The site on this TfoX N-terminal domain-containing protein from Flavobacteriaceae asks a binder to cover hydrophobic side chains that lie among many aspartates and glutamates. Burying the former is generally favorable, while taking water away from the latter has a cost. The binder is an antibody Fv. All structures and binding effects described here come from prediction, not laboratory measurement.

Target sequence: MAASTDYLDFILDQLSNWKTIHYKRMFGCIGLYADDLMFGIVSKELLYFKVDESNKADYLAAGSEALKLFKNNSVVASFYEVPIEILEDANQVIAWAKVSLEIQKSKDKK

Starting Fv: VH: QVQLQESGPGLVKPSETLSLTCTVSGFPVRKAYWHWVRQAPGKGLEWLGVIYKDGKTKYNTPFTSRLTISVDTSKNQFSLKLSSVTAADTAVYYCARLDHRSFDHWGQGTLVTVSS VL: EIVLTQSPDFQSVTPKEKVTITCRASQSVFSFLHWYQQKPDQSPKLLIKHVSTLHSGIPSRFSGSGSGTDFTLTINSLEAEDAATYYCQQSRKYPYTFGQGTKLEIK

The two are predicted to dock like this:
């Protein structure tokens, strides 16, 4: 299911002191882009960021789970739910978003 | 079948510590955000605080010096301690689970009366 | 702190009638506005989450609408069991806050 316009506005507001964020509505979710790279996904009133081995431990320690899409709940193993305590603090959510963007930048260079 | 149930003394003397436990069944306490909310007789609902999945806490401003929320994963419980109570702390105390930023499960509530 | 002001404080209504309760936030809460029902001597019960989404098991006669700072709970055809106090609540930021409540009684 697509996220509400109000939820998207909240996420963009939390990230507003960081970068210009572009978004693209997709089937069942919204992709969040910075520097033309997708670092985040919004799905069903939840925010997910790109994860690899460099940052996964932080997400797991907070109890976050991987994104599940579609009716069959297919796991998107490289995106994890941003913990509520991080999302509530604009400085912290920006810090975590920066790591996710750097992950995508490192993959884009190959 | 998630269920929450508050327990603890119903009467507490002024200046002492109010201590309550919420027992969680049907869901692991370590996997959710747990809150305390209270309601003075005939009054509205007041949010007290939260304990996060990692054990960190956040408290409503008037309570930051008096409130402690903690979790015991071995008993699948979380608890509240409110020190230096006065008659203004007389209320029904609820434990609640936050899911997707709303309180989807509540305990039955327990009345705590602060009286000499 | 975000203050939520409900209107009316009290309403006496006849079964089958439409009931509207409003909630106004002192600043935008985006979609983080929820509605709870509390019957006498019971704990609150989630009715509507994120403005307009009915919680599981809630009858379709309940609906929610609004955005930003102005929100509405509607009961389209009141049933006797709907006699309760209704609260809006925001989870946009701590401290989470509730409206003062709207008590509905059946005539």
């Amino acid at each position: 299911m697509a996220a509400s316009t109000d939820y998207l506005d909240f996420i963009l507001d939390q990230l507003s002191n960081w970068k210009t964020i572009h978004y693209k509505r997709m089937f069942g979710c919204i992709g969040l882009y910075a520097d033309d790279l997708m670092f985040g996904i919004v799905s069903k009133e939840l925010l997910y960021f790109k994860v690899d081995e460099s940052n996964k431990a932080d997400y797991l320690a907070a109890g976050s789970e991987a994104l599940k899409l579609f009716k069959n709940n297919s796991v998107v193993a490289s995106f994890y739910e941003v913990p509520i305590e991080i999302l509530e603090d604009a400085n912290q959510v920006i810090a975590w978003a920066k790591v996710s963007l750097e992950i995508q930048k490192s993959k884009d260079k190959k | 079948q998630v269920q929450l149930q508050e327990s603890g003394p119903g009467l507490v003397k002024p200046s002492e510590t109010l201590s309550l436990t919420c027992t969680v069944s049907g869901f692991p306490v370590r996997k959710a955000y747990w809150h305390w909310v209270r309601q003075a007789p005939g009054k509205g609902l007041e949010w007290l605080g939260v304990i996060y999945k990692d054990g960190k806490t956040k408290y409503n401003t008037p309570f930051t010096s008096r409130l402690t929320i903690s979790v015991d994963t071995s008993k699948n419980q979380f608890s509240l301690k409110l020190s230096s109570v006065t008659a203004a702390d007389t209320a029904v105390y609820y434990c609640a689970r936050l899911d997707h930023r709303s309180f989807d499960h509540w305990g039955q509530g327990t009345l705590v009366t602060v009286s000499s | 702190e975000i203050v939520l002001t409900q209107s009316p404080d009290f309403q006496s209504v006849t079964p089958k009638e439409k009931v509207t309760i409003t909630c106004r936030a002192s600043q935008s809460v985006f979609s983080f506005l929820h509605w709870y029902q509390q019957k006498p001597d019971q704990s609150p019960k989630l009715l509507i989450k994120h403005v307009s989404t009915l919680h599981s098991g809630i009858p379709s006669r309940f609906s929610g609408s609004g955005s930003g700072t102005d929100f509405t709970l509607t009961i389209n055809s009141l049933e006797a069991e709907d006699a309760a106090t209704y609260y809006c609540q925001q989870s946009r930021k701590y401290p989470y806050t509730f409206g003062q409540g709207t008590k509905l009684e059946i005539k």

Binder residues are marked HC (heavy chain) or LC (light chain), and unmarked residues belong to the target. Numbering runs sequentially along each chain.

LC F32I changes a CDR-L1 phenylalanine that rests against target Y7 and F10. Placed in the starting design, it shifts predicted binding unfavorably. The model cannot position this variant reliably, so there are no contacts to explain the result.

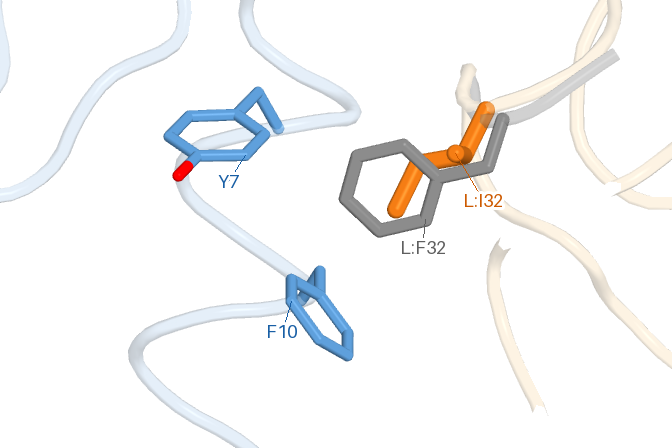
LC F32I is shown with the old side chain in gray, the new one in orange, and target Y7 and F10 in blue. Here and below, any dashes link polar atoms that lie close in one sampled model; some don't hold up in repeat predictions, and the text doesn't count them.

LC F30P replaces another CDR-L1 ring, which lies along a target helix at D6, D9, F10 and D13. Modelled binding is worse than that of the running best, still the starting design. No dependable pose emerges, though proline both removes the ring and restricts the backbone, and either could matter.

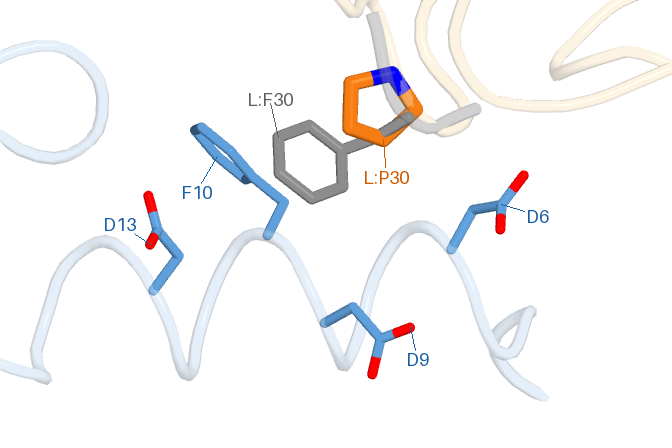
LC F30P is shown with target D6, D9, F10 and D13.

LC F30K puts a positive charge in place of the same ring, next to those aspartates and F10. The variant is predicted to lose affinity. Its placement is also uncertain, but the result suggests that a complementary charge cannot stand in for the phenylalanine.

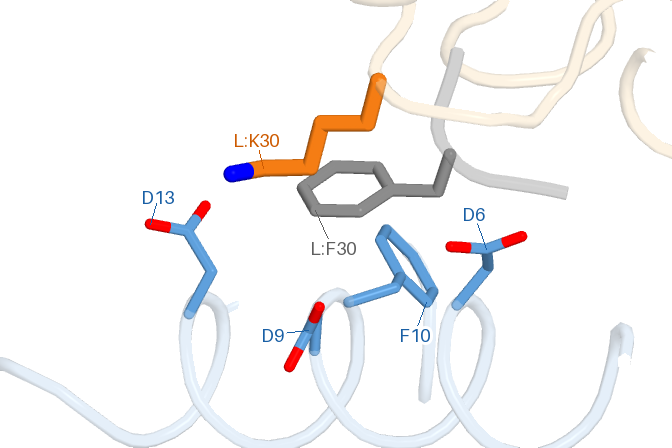
LC F30K appears beside target D6, D9, F10 and D13.

LC F32W enlarges the ring that meets target Y7 and F10. Applied to the running best, it disfavors binding in the model. Tryptophan may be too bulky here, although there is no trustworthy pose to confirm it.

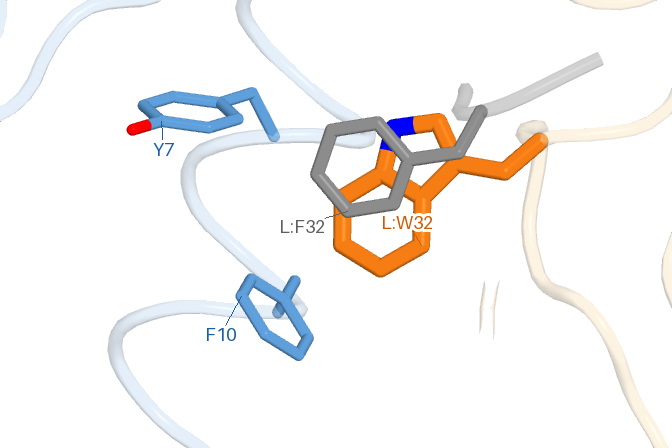
LC F32W is shown with target Y7 and F10.

HC D54S removes a CDR-H2 carboxylate that sits close to target E85. Predicted binding is greatly enhanced, and this variant becomes the running best. The serine hydrogen-bonds to E85 and contacts A62, while LC F30 loses touch with D6. The likely reason for the gain is that a small hydrogen-bond donor now occupies a spot where two negative charges would repel.

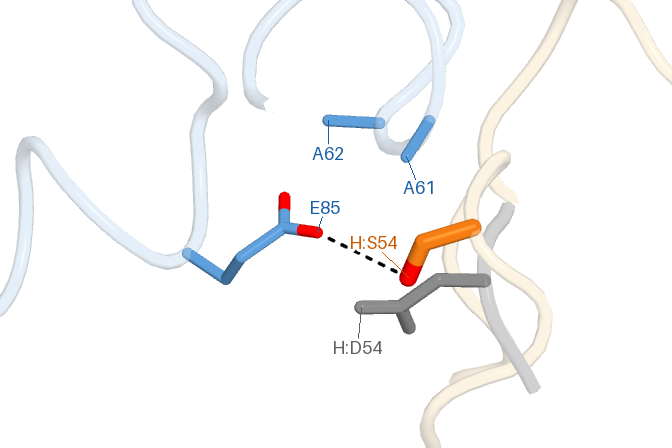
HC D54S is shown with target A61, A62 and E85.

LC Y94T shortens a CDR-L3 tyrosine that lies against target E88 and hydrogen-bonds to it. The binder carrying it far outperforms the running best in predicted binding, and the replacement is kept alongside HC D54S. Threonine only grazes E88, so its own contacts do not explain the gain. One possibility is that removing the ring gives other binder side chains better access to the glutamate.

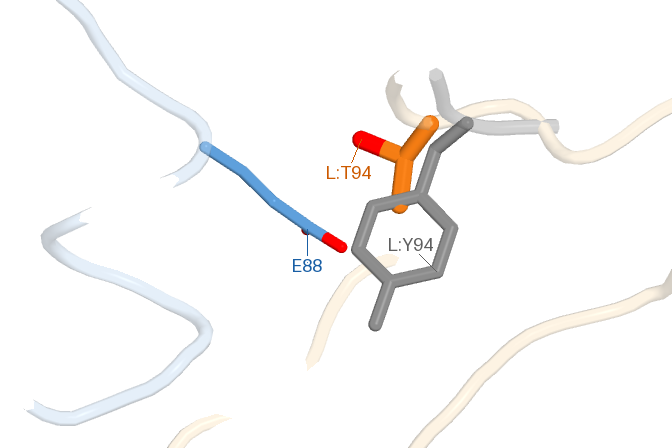
LC Y94T appears beside target E88.

HC Y33H alters a CDR-H1 tyrosine that covers target I84 and hydrogen-bonds to its backbone. It leaves computed binding about where it was and is not carried forward. Histidine still contacts I84 but lacks the hydrogen bond. Elsewhere, HC K53 gains a bond to the G63 backbone and HC R101 stops packing against E88. The smaller ring may do much of tyrosine's job, or these changes may offset each other.

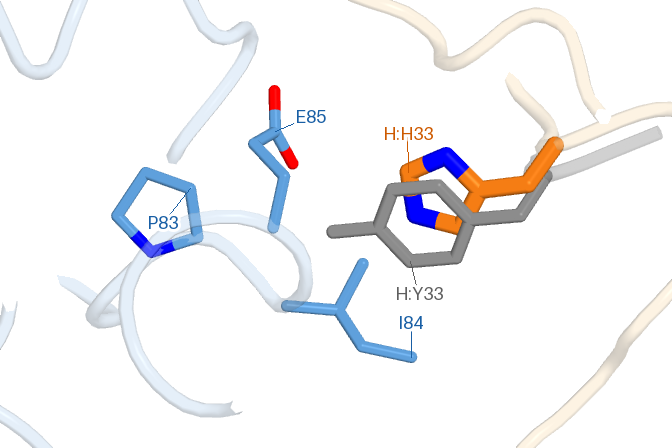
HC Y33H is shown with target P83, I84 and E85.

LC F32L exchanges the ring against target Y7 and F10 for an aliphatic side chain. Predicted binding is better than that of the running best, so the replacement joins HC D54S + LC Y94T. Leucine retains both contacts, LC S31 gains a hydrogen bond to the Y7 backbone, and LC H50 now reaches E45. A somewhat smaller hydrophobic residue plausibly lets the neighboring positions settle closer to the target.

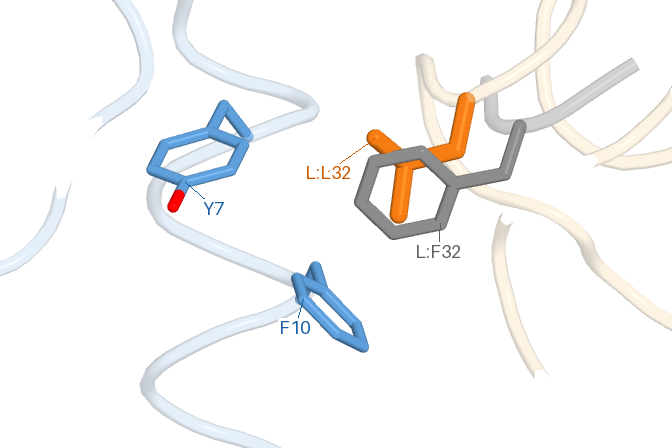
LC F32L appears beside target Y7 and F10.

LC S31Y replaces the CDR-L1 serine that touches target D6 and bonds to the Y7 backbone. This variant loses modelled affinity. Tyrosine contacts D6 and Y7, but the hydrogen bond disappears and LC L32 no longer meets Y7. The large ring seems to make its contact at its neighbor's expense.

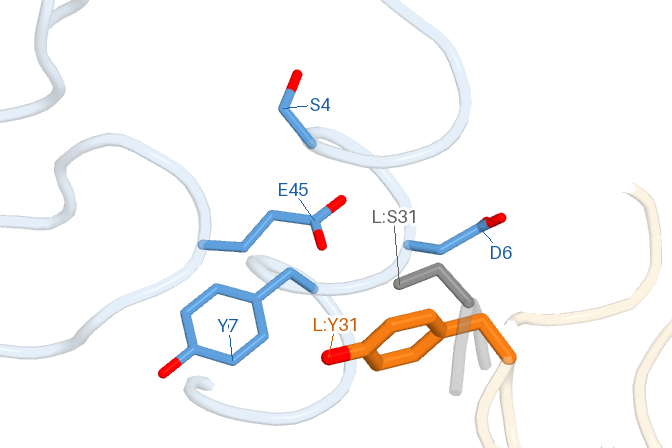
LC S31Y is shown with target S4, D6, Y7 and E45.

LC S31K swaps that same serine, with its D6 contact and Y7 backbone bond, for a long cationic side chain. Applied to the running best, it is predicted to disfavor binding. Lysine forms a salt bridge with D6, yet the backbone bond and the contact between LC L32 and Y7 are again lost. Both replacements at this position suggest that a close fit is worth more than what a longer side chain can reach.

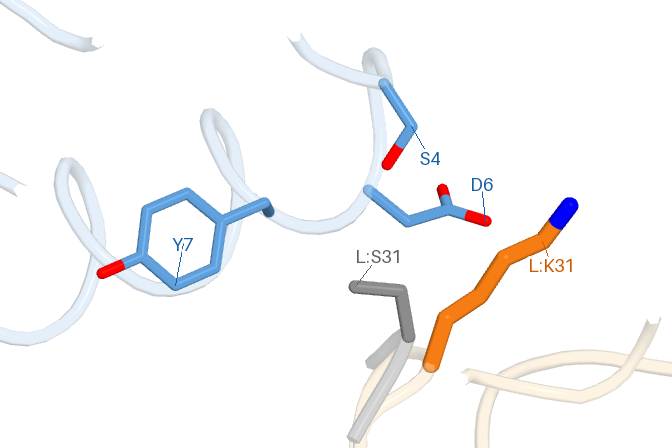
LC S31K is shown with target S4, D6 and Y7.

HC Y33L puts an aliphatic residue where tyrosine packs against target I84 and bonds to its backbone. Computed binding is diminished. Leucine touches I84 without the hydrogen bond, and LC S31 also loses its bond to Y7. Since histidine lacks the I84 bond too and is tolerated, the difference may lie in having a flat ring with some polarity.

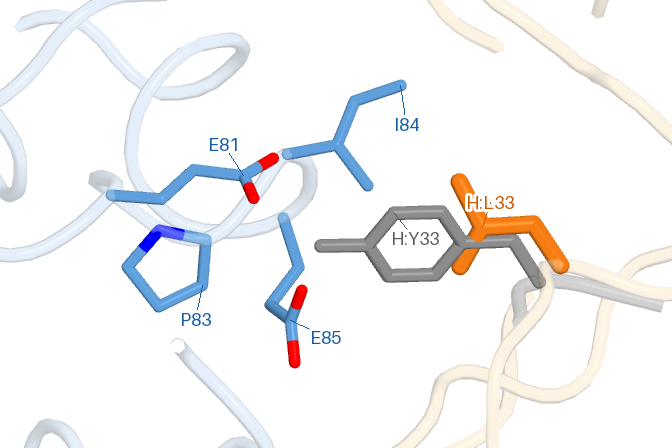
HC Y33L is shown with target E81, P83, I84 and E85.

HC Y33K introduces a flexible, charged residue at the same contact with target I84. In the prediction, this binder falls far short of the running best. Lysine still reaches I84 but forms no salt bridge with the nearby glutamates, and the backbone bonds to I84 and Y7 are both gone. Holding an unpaired charge against a hydrophobic residue probably adds to the cost of losing the ring.

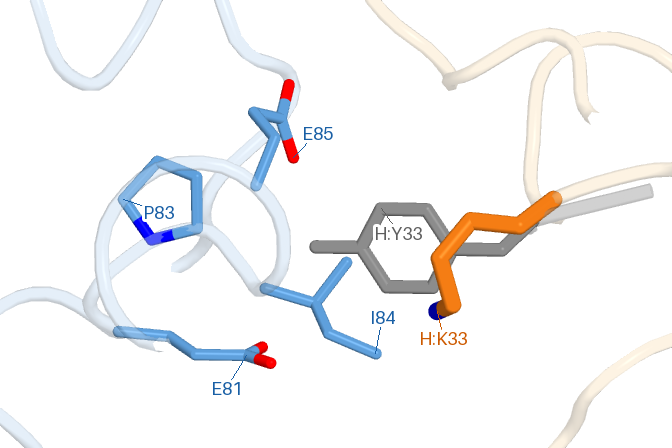
HC Y33K appears beside target E81, P83, I84 and E85.

LC H50Y enlarges a CDR-L2 histidine that leans on target E45. It leaves predicted binding essentially unchanged, and the running best keeps histidine. Tyrosine holds the E45 contact and adds one with Y7, so the position appears to accept either ring without rewarding the extra reach.

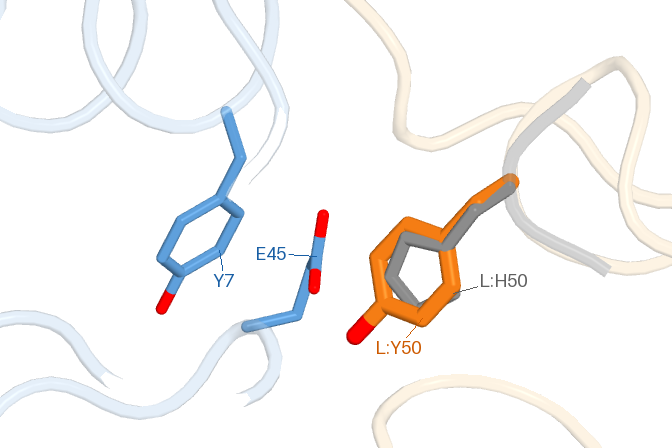
LC H50Y is shown with target Y7 and E45.

HC H100D replaces the CDR-H3 histidine that rests on target L46. Modelled binding is worse than that of the running best. Aspartate leaves L46 and makes only a glancing contact with E45. The light chain also loosens: LC S31 loses its bond to Y7, LC L32 its contact with Y7, and LC H50 its contact with E45. Lost packing and a negative charge near E45 are both plausible causes.

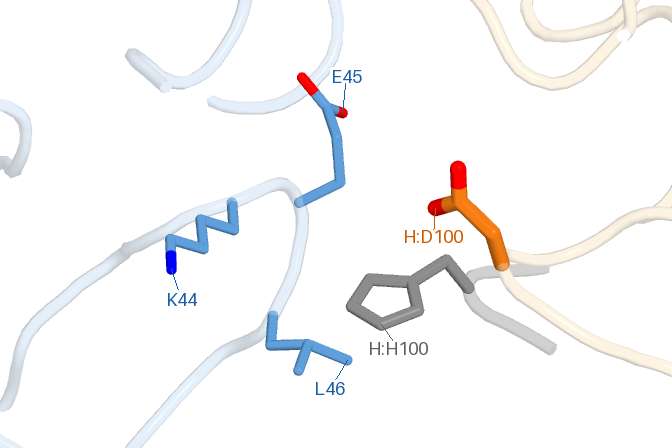
HC H100D is shown with target K44, E45 and L46.

LC L32I moves the branch point of the side chain that contacts target Y7 and F10. The variant is expected to lose affinity. Isoleucine keeps only the F10 contact, and LC S31 loses its bond to the Y7 backbone. Because the two residues are isomers, shape is the likely cause, which also fits isoleucine's poor showing in the starting design.

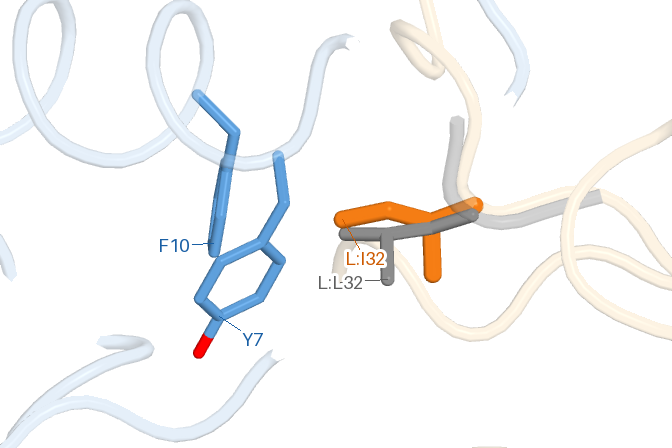
LC L32I appears beside target Y7 and F10.

HC R101Y replaces a CDR-H3 arginine that lies against target E88 and forms a salt bridge with it. Applied to the running best, it is binding-neutral in the model and is not retained. Tyrosine hydrogen-bonds to Y7 and contacts both Y7 and I84, while E88 gains a hydrogen bond from HC Y52 and a salt bridge from HC K58. These new interactions apparently make up for the missing arginine.

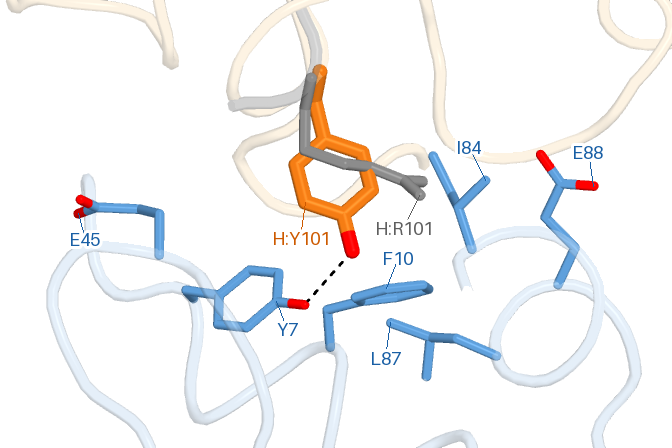
HC R101Y is shown with target Y7, F10, E45, I84, L87 and E88.

LC F30I substitutes a branched aliphatic residue for the ring lying across target D9, F10 and D13. The resulting binder underperforms the running best by a wide margin in predicted binding. Isoleucine touches the same residues, and HC H100 gains a hydrogen bond to the K44 backbone, but Y7 loses both its bond with LC S31 and its contact with LC L32. Taken with proline and lysine, this suggests that the flat phenylalanine ring helps seat CDR-L1 on the helix.

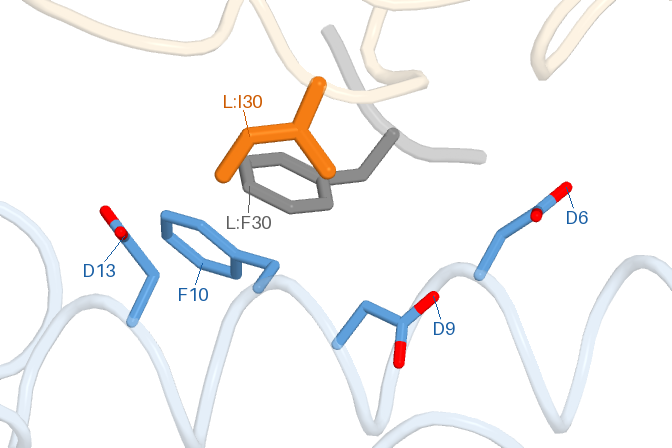
LC F30I is shown with target D6, D9, F10 and D13.

The best design of the series is HC D54S + LC Y94T + LC F32L. Its predicted binding is far better than that of the starting design, and its interface is modelled with confidence.

Final Fv: VH: QVQLQESGPGLVKPSETLSLTCTVSGFPVRKAYWHWVRQAPGKGLEWLGVIYKSGKTKYNTPFTSRLTISVDTSKNQFSLKLSSVTAADTAVYYCARLDHRSFDHWGQGTLVTVSS VL: EIVLTQSPDFQSVTPKEKVTITCRASQSVFSLLHWYQQKPDQSPKLLIKHVSTLHSGIPSRFSGSGSGTDFTLTINSLEAEDAATYYCQQSRKTPYTFGQGTKLEIK

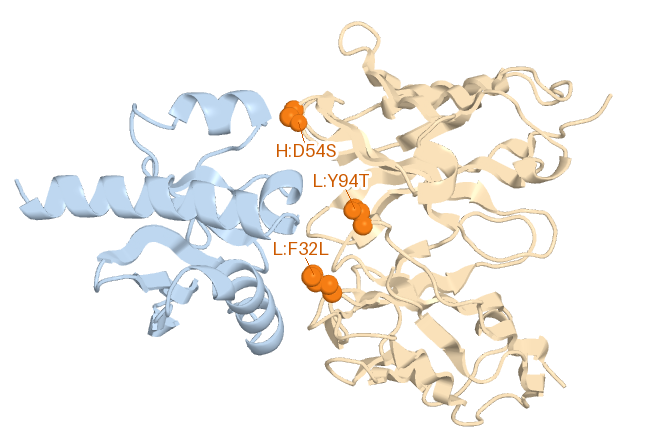
The whole final complex is shown with the target in pale blue, the binder in pale orange, and the side chains that differ from the start as orange spheres.

Along the target helix bearing Y7 and F10, the predictions favor a closely fitted CDR-L1: phenylalanine at LC 30, a small serine at LC 31 that bonds to the Y7 backbone, and leucine at LC 32. LC R92 supports this patch by contacting F10, pairing with D13 and hydrogen-bonding to Q14, though no variant tests it. Over target I84, the predictions favor a ring at HC 33, either tyrosine or histidine, and over L46 they prefer histidine to aspartate at HC 100.

The largest predicted gains come from small hydroxyl residues beside target glutamates, namely serine at HC 54 next to E85 and threonine at LC 94 near E88. In the best design, E88 is held by LC Y96 and HC R101. Both HC 101 and LC 50 also accept tyrosine with little computed change.

The predictions argue against acidic residues facing E85 or E45, bulky ones at LC 31 or LC 94, isoleucine or tryptophan at LC 32, and loss of the ring at LC 30 or HC 33. They also caution against adding positive charge simply because the site is acidic, since lysine at LC 30, LC 31 or HC 33 lowers predicted binding in each case.